# Interface Mutations in a Nanobody Against an HTH HARE-Type Protein

The target is an HTH HARE-type domain-containing protein from Bacillota.

Target sequence: MPGKQNNYTLHEAMKIVLSEAENKTMHASELADEIYRRRLYLKKDGSKAQYTQIRARCGHYSELFEALPGNYIKLKEGVE

Starting nanobody, numbered sequentially along the chain: EVQLVESGGGLVQPGGSLRLSCAASGFTFSHYSMAWFRQAPGKEREGVSGILLIFGDTYYADSVKGRFTISSDNAKNTVYLQMNSLRPEDTAVYYCARMLFDLENPFRVDDKTYWGKGTLVTVSS

Modelled complex:
Amino acid sequence: MPGKQNNYTLHEAMKIVLSEAENKTMHASELADEIYRRRLYLKKDGSKAQYTQIRARCGHYSELFEALPGNYIKLKEGVE
Amino acid sequence: EVQLVESGGGLVQPGGSLRLSCAASGFTFSHYSMAWFRQAPGKEREGVSGILLIFGDTYYADSVKGRFTISSDNAKNTVYLQMNSLRPEDTAVYYCARMLFDLENPFRVDDKTYWGKGTLVTVSS
Repeated sequence: MPGKQNNYTLHEAMKIVLSEAENKTMHASELADEIYRRRLYLKKDGSKAQYTQIRARCGHYSELFEALPGNYIKLKEGVE
Repeated sequence: EVQLVESGGGLVQPGGSLRLSCAASGFTFSHYSMAWFRQAPGKEREGVSGILLIFGDTYYADSVKGRFTISSDNAKNTVYLQMNSLRPEDTAVYYCARMLFDLENPFRVDDKTYWGKGTLVTVSS
């Protein structure tokens, strides 16, 4: 039954977790793990979001996210 | 520093209403989940209601659904709990909390949880 329906899109889940993080920044692997652990977003097969999907959202929502060296993702300043 | 200040507690008869307030400071208000917990004498603290401020989603313990309403005024950094149809079993100290949001258990407490001092609600004839 798990994972058939998400309450949030992947970029919304990213916003939730990053907004709570120190300096609004988190390593992409930790971000994926937290999104999964909290059940904020699941792929259709019930598994956690892939690193490549998270990186794609940084490109697509570049007004919200910044990809930093070392595979860190930051929520941009001033996003409320 | 994170500060949460509750107010609005008091004595009320069964069937009555109260509105609790939690004024928050020391952090970016809209980035967190805020929740109300309560602890009755001799009982463990339990989650009552919460709100994910970034999106405005609300959640409730089954025992209070339909009777209690959580809301926020983001301009005032304040969360409210409107409590209607109060019963004697609602008697408790009510605490405001700032939390990381967890959809599997919205009332999951951890070392990132910050607490207010509490406000006493007594429902008695």

All structures and binding outcomes described here come from computation rather than experiment.

## 1. Phe55 to Ser

With Phe55 to Ser, predicted binding is far weaker than for the baseline, initially the starting design. This CDR2 phenylalanine rests against target Tyr8, Glu12 and Ile16, whereas the serine variant cannot be placed reliably. A small hydroxyl side chain probably cannot cover this partly hydrophobic patch.

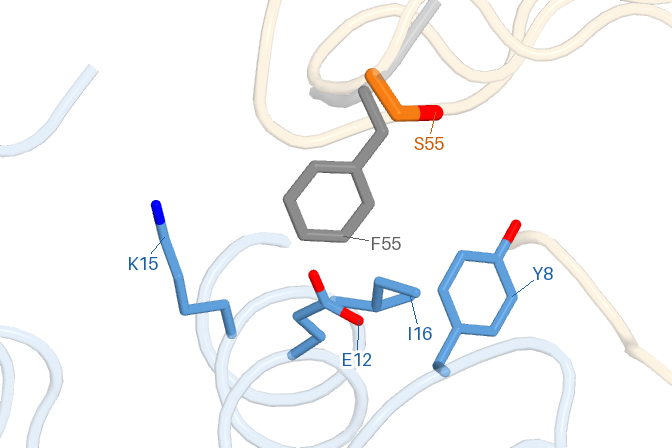
Phe55 to Ser overlaid on the baseline pose, with the old side chain gray, the new one orange, and target Tyr8, Glu12, Lys15 and Ile16 blue. Dashes in these pictures mark polar contacts in a single prediction; the description keeps to bonds found in a majority of the models.

## 2. Glu104 to Gly

On mutation of Glu104 to Gly, affinity is expected to increase. This CDR3 position keeps its main-chain hydrogen bond to the backbone of target Arg38 but stops packing against Arg39. Glycine's flexibility may let the loop settle more comfortably around that bond. The variant becomes the baseline.

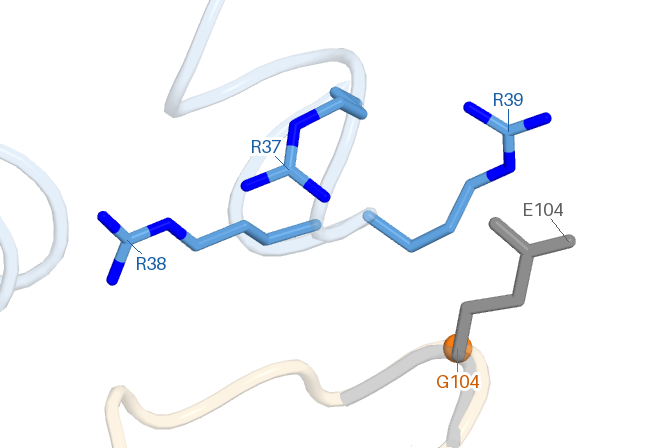
Glu104 to Gly beside target Arg37, Arg38 and Arg39.

## 3. His31 to Glu

His31 to Glu is predicted to be detrimental to binding. The CDR1 histidine lies against target Ser19 and Lys24 and hydrogen-bonds to Ser19 through both backbone and side chain. Glutamate still touches Ser19 but exchanges those bonds for a salt bridge with Lys24, apparently a poor trade.

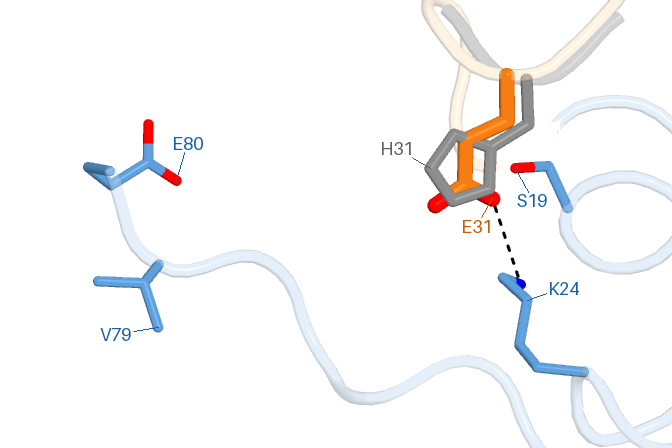
His31 to Glu with target Ser19, Lys24, Val79 and Glu80.

## 4. Leu100 to Glu

For Leu100 to Glu, the computed reading is no real difference in affinity. Both side chains pack against target Glu20 and Arg38 from CDR3. Glutamate adds a salt bridge to Arg38 but approaches the negative charges of target Glu20 and Glu34, so attraction and repulsion may cancel. The baseline keeps leucine.

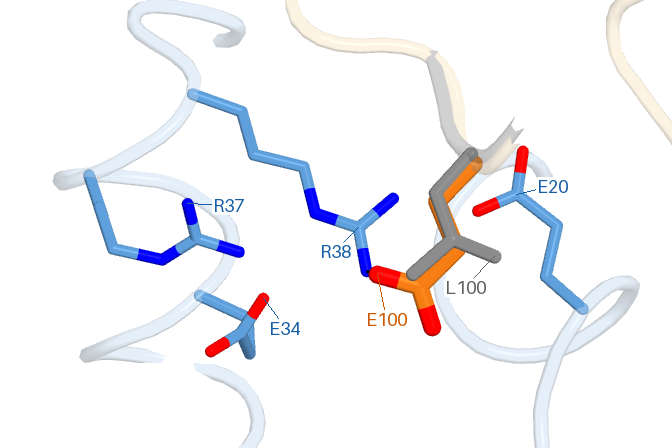
Leu100 to Glu among target Glu20, Glu34, Arg37 and Arg38.

## 5. Asp57 to Asn

Asp57 to Asn brings modelled binding down relative to the baseline. Either residue at this CDR2 position hydrogen-bonds to target Tyr8, so the contacts do not explain the loss. A charged carboxylate may simply accept a stronger bond from the tyrosine hydroxyl than a neutral amide does.

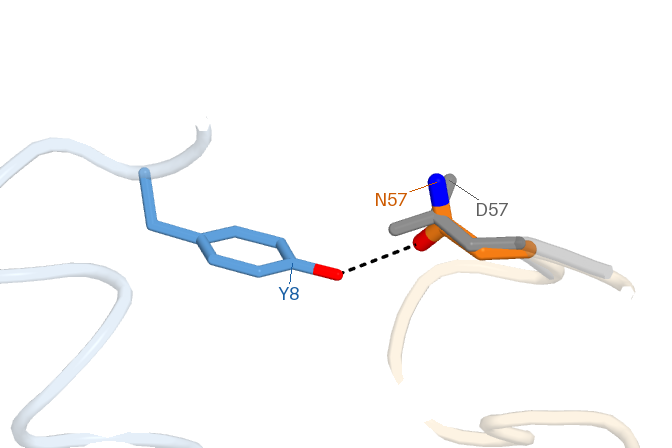
Asp57 to Asn next to target Tyr8.

## 6. Arg108 to Glu

Predicted binding strength for Arg108 to Glu is far below the baseline. The CDR3 arginine sits near the like charge of target Arg37, so reversal looks attractive, yet the variant has no dependable bound arrangement. That contact cannot account for the result; arginine may instead support the loop's shape.

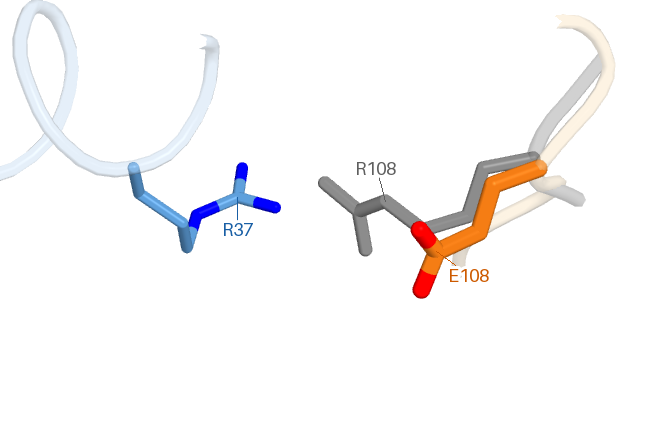
Arg108 to Glu overlaid on the baseline pose, near target Arg37.

## 7. Leu103 to Asp

With Leu103 to Asp, affinity is expected to fall sharply. The CDR3 leucine nestles against target Asn7 and Arg39, and its main chain hydrogen-bonds to that of Arg38. Aspartate yields no convincing complex, perhaps because burying a short, charged side chain costs more than the nearby arginines repay.

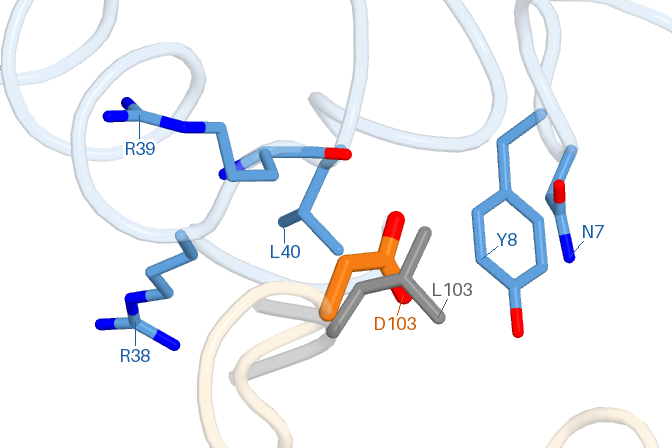
Leu103 to Asp overlaid on the baseline pose, with target Asn7, Tyr8, Arg38, Arg39 and Leu40.

## 8. Ser30 to Arg

Applied to the baseline, Ser30 to Arg is predicted to be neutral for binding. The CDR1 serine makes no consistent target contact, and arginine only grazes target Glu80. So peripheral a charge pairing probably adds little, and the mutation is not retained.

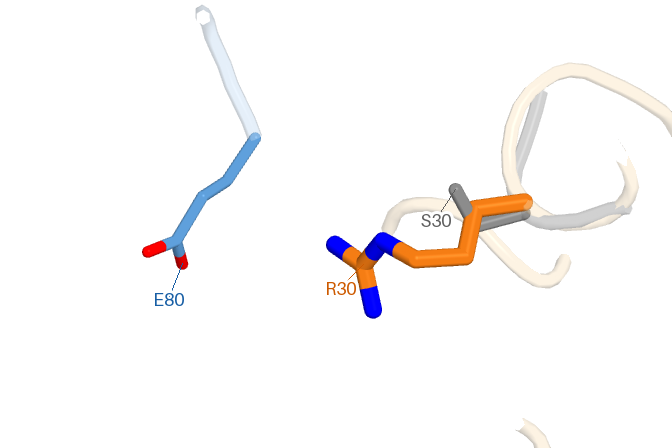
Ser30 to Arg near target Glu80.

## 9. His31 to Tyr

The modelled verdict on His31 to Tyr is essentially unchanged affinity. Tyrosine loses histidine's side-chain bond to the backbone of target Ser19, but keeps its own backbone bond to Ser19 and the packing against Ser19 and Lys24. These surviving contacts seem sufficient. Histidine stays in the baseline.

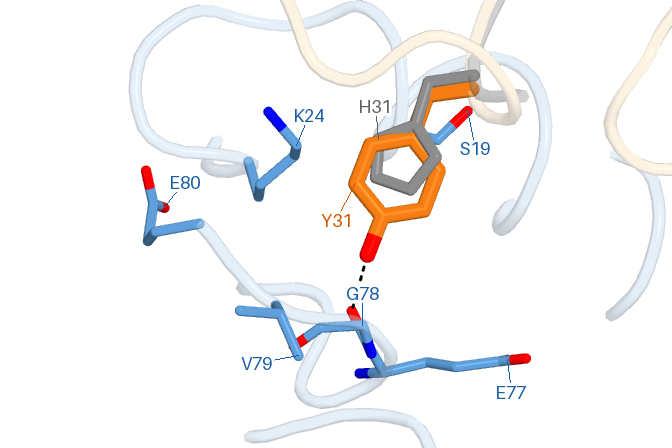
His31 to Tyr with target Ser19, Lys24 and Glu77 through Glu80.

## 10. Ser33 to Asp

Ser33 to Asp sends computed binding far below the baseline. The CDR1 serine only brushes target Glu20, yet the aspartate variant finds no reliable placement. A larger, negative side chain may repel Glu20 or disturb the neighbouring binder loops.

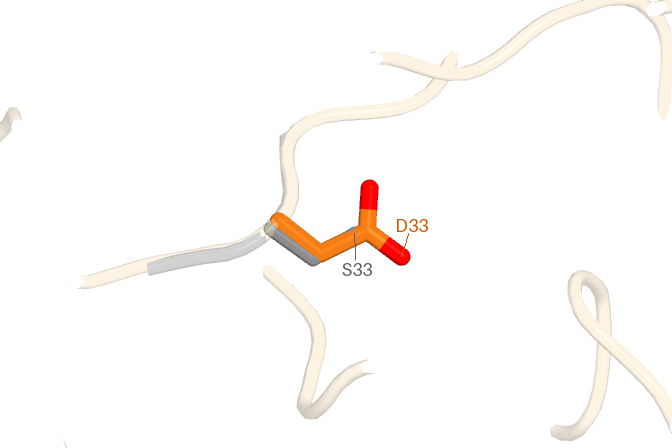
Ser33 to Asp, with no target residue close enough to be drawn.

## 11. Phe101 to Gln

Binding for Phe101 to Gln appears much weaker than the baseline in the prediction. The CDR3 ring packs against target Tyr8, Ile16 and Leu40. Glutamine keeps the backbone bonds to target Glu20 and Arg38 and adds packing and a hydrogen bond with Glu20, but of the ring's partners retains only Ile16.

Elsewhere, binder Leu103 gains contact with target Tyr8 and Leu40, binder Ile54 replaces Leu52 against target Ile16, and binder His31 leaves target Lys24. These adjustments apparently cannot replace a buried aromatic ring.

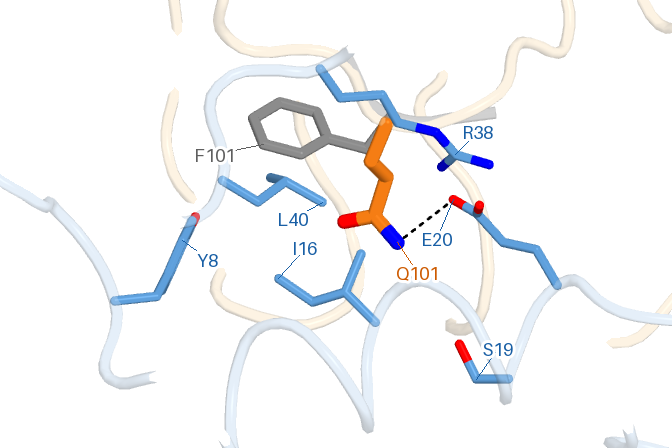
Phe101 to Gln among target Tyr8, Ile16, Glu20, Arg38 and Leu40.

## 12. Asp102 to His

On mutation of Asp102 to His, affinity is expected to decrease greatly. Histidine still lies against target Arg38 but lacks the CDR3 aspartate's salt bridge to Arg37. Binder Gly104 also loses its backbone bond to target Arg38, suggesting that the bridge helps position the loop.

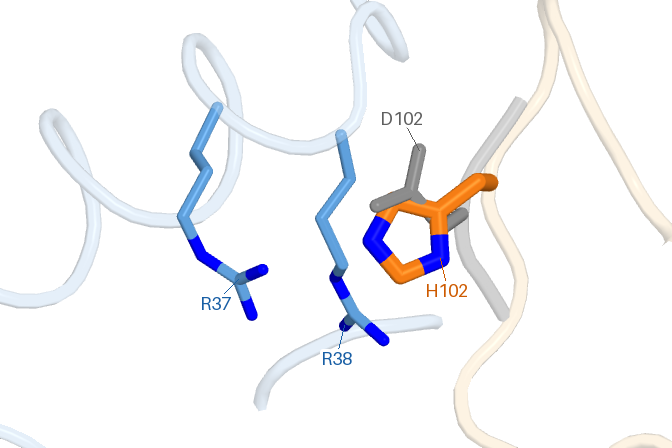
Asp102 to His beside target Arg37 and Arg38.

## 13. His31 to Arg

His31 to Arg is predicted to benefit binding. Arginine preserves the hydrogen bonds to target Ser19 and the packing against Ser19 and Lys24, and adds a bond to the backbone of target Ala21. Its longer reach as a hydrogen-bond donor plausibly explains the gain. Arg31 joins Gly104 in the baseline.

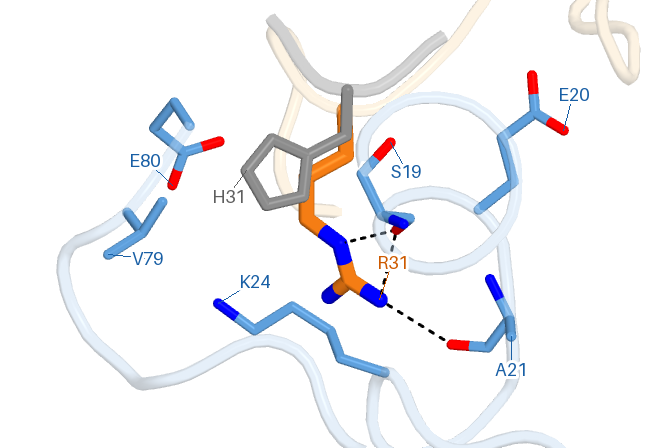
His31 to Arg with target Ser19, Glu20, Ala21 and Lys24.

## 14. Asp57 to Ile

For Asp57 to Ile, the calculations point to a large loss of affinity. Isoleucine touches target Tyr8 but cannot form aspartate's hydrogen bond. Together with the asparagine trial, this suggests that the tyrosine prefers a hydrogen-bond acceptor here, ideally a charged one.

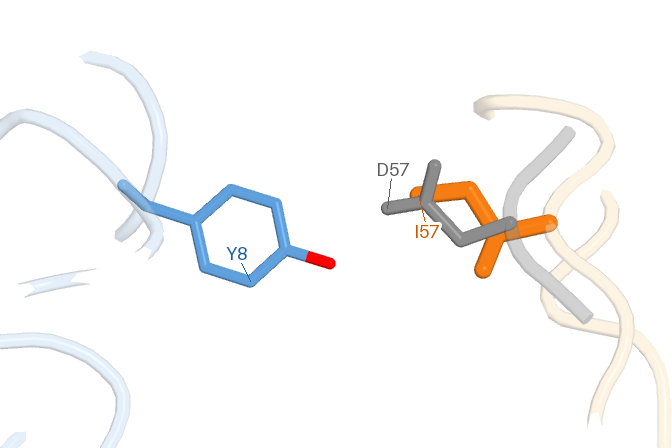
Asp57 to Ile next to target Tyr8.

## 15. Asp102 to Leu

Asp102 to Leu lowers predicted binding steeply against the baseline. Aspartate pairs with target Arg37 and rests against Arg38, whereas leucine gives no trustworthy complex. As with histidine, the missing negative charge is the likely cause.

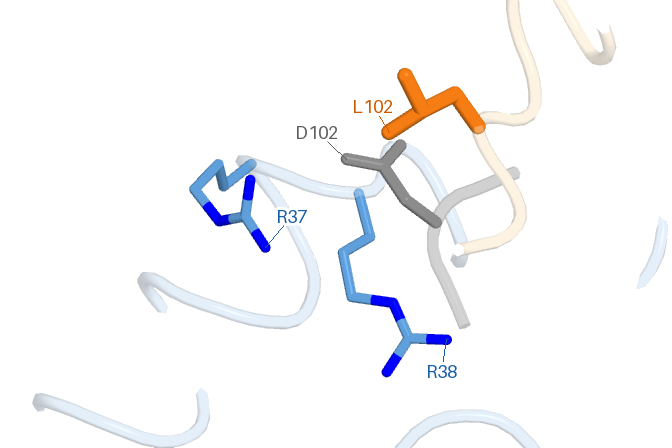
Asp102 to Leu beside target Arg37 and Arg38.

## 16. Arg108 to Ile

Modelled binding strength for Arg108 to Ile is far lower than for the baseline. Isoleucine removes the positive charge near target Arg37, yet no well-defined binding mode emerges. Since glutamate also fares badly, arginine may have a structural role that its target contacts do not reveal.

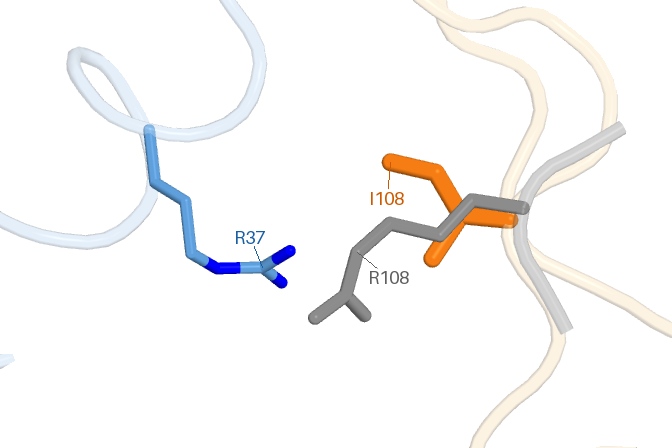
Arg108 to Ile overlaid on the baseline pose, near target Arg37.

## The resulting design and the target's preferences

The best design combines Glu104 to Gly with His31 to Arg. It is predicted to bind far better than the starting nanobody, with moderate confidence in the modelled interface.

Final sequence: EVQLVESGGGLVQPGGSLRLSCAASGFTFSRYSMAWFRQAPGKEREGVSGILLIFGDTYYADSVKGRFTISSDNAKNTVYLQMNSLRPEDTAVYYCARMLFDLGNPFRVDDKTYWGKGTLVTVSS

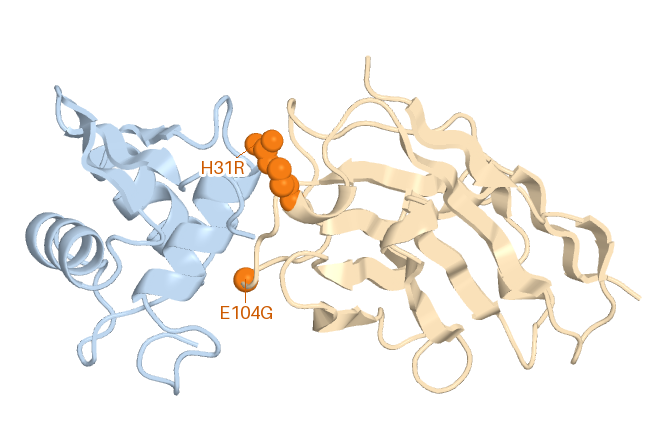
The final complex, with the target pale blue, the binder pale orange and the mutated positions, Arg31 and Gly104, as orange spheres.

The predictions favor a binder that covers target Tyr8, Ile16 and Leu40 with large hydrophobic side chains, here Phe55, Phe101 and Leu103. Around this core they favor specific polar partners: binder Asp102 for target Arg37, binder Asp57 for target Tyr8, and a long donor, Arg31, for the target backbone at Ser19 and Ala21. CDR3 also holds target Arg38 through main-chain hydrogen bonds, with glycine preferred over glutamate at binder position 104.

They disfavor polar replacements in the binder's hydrophobic contacts, removal of the carboxylate at position 57 or 102, and acidic residues at position 31 or 33. Binder Arg108 is best kept despite its apparently unfavorable neighbour. A new salt bridge is no assurance of a predicted gain when it costs hydrogen bonds or brings like charges together.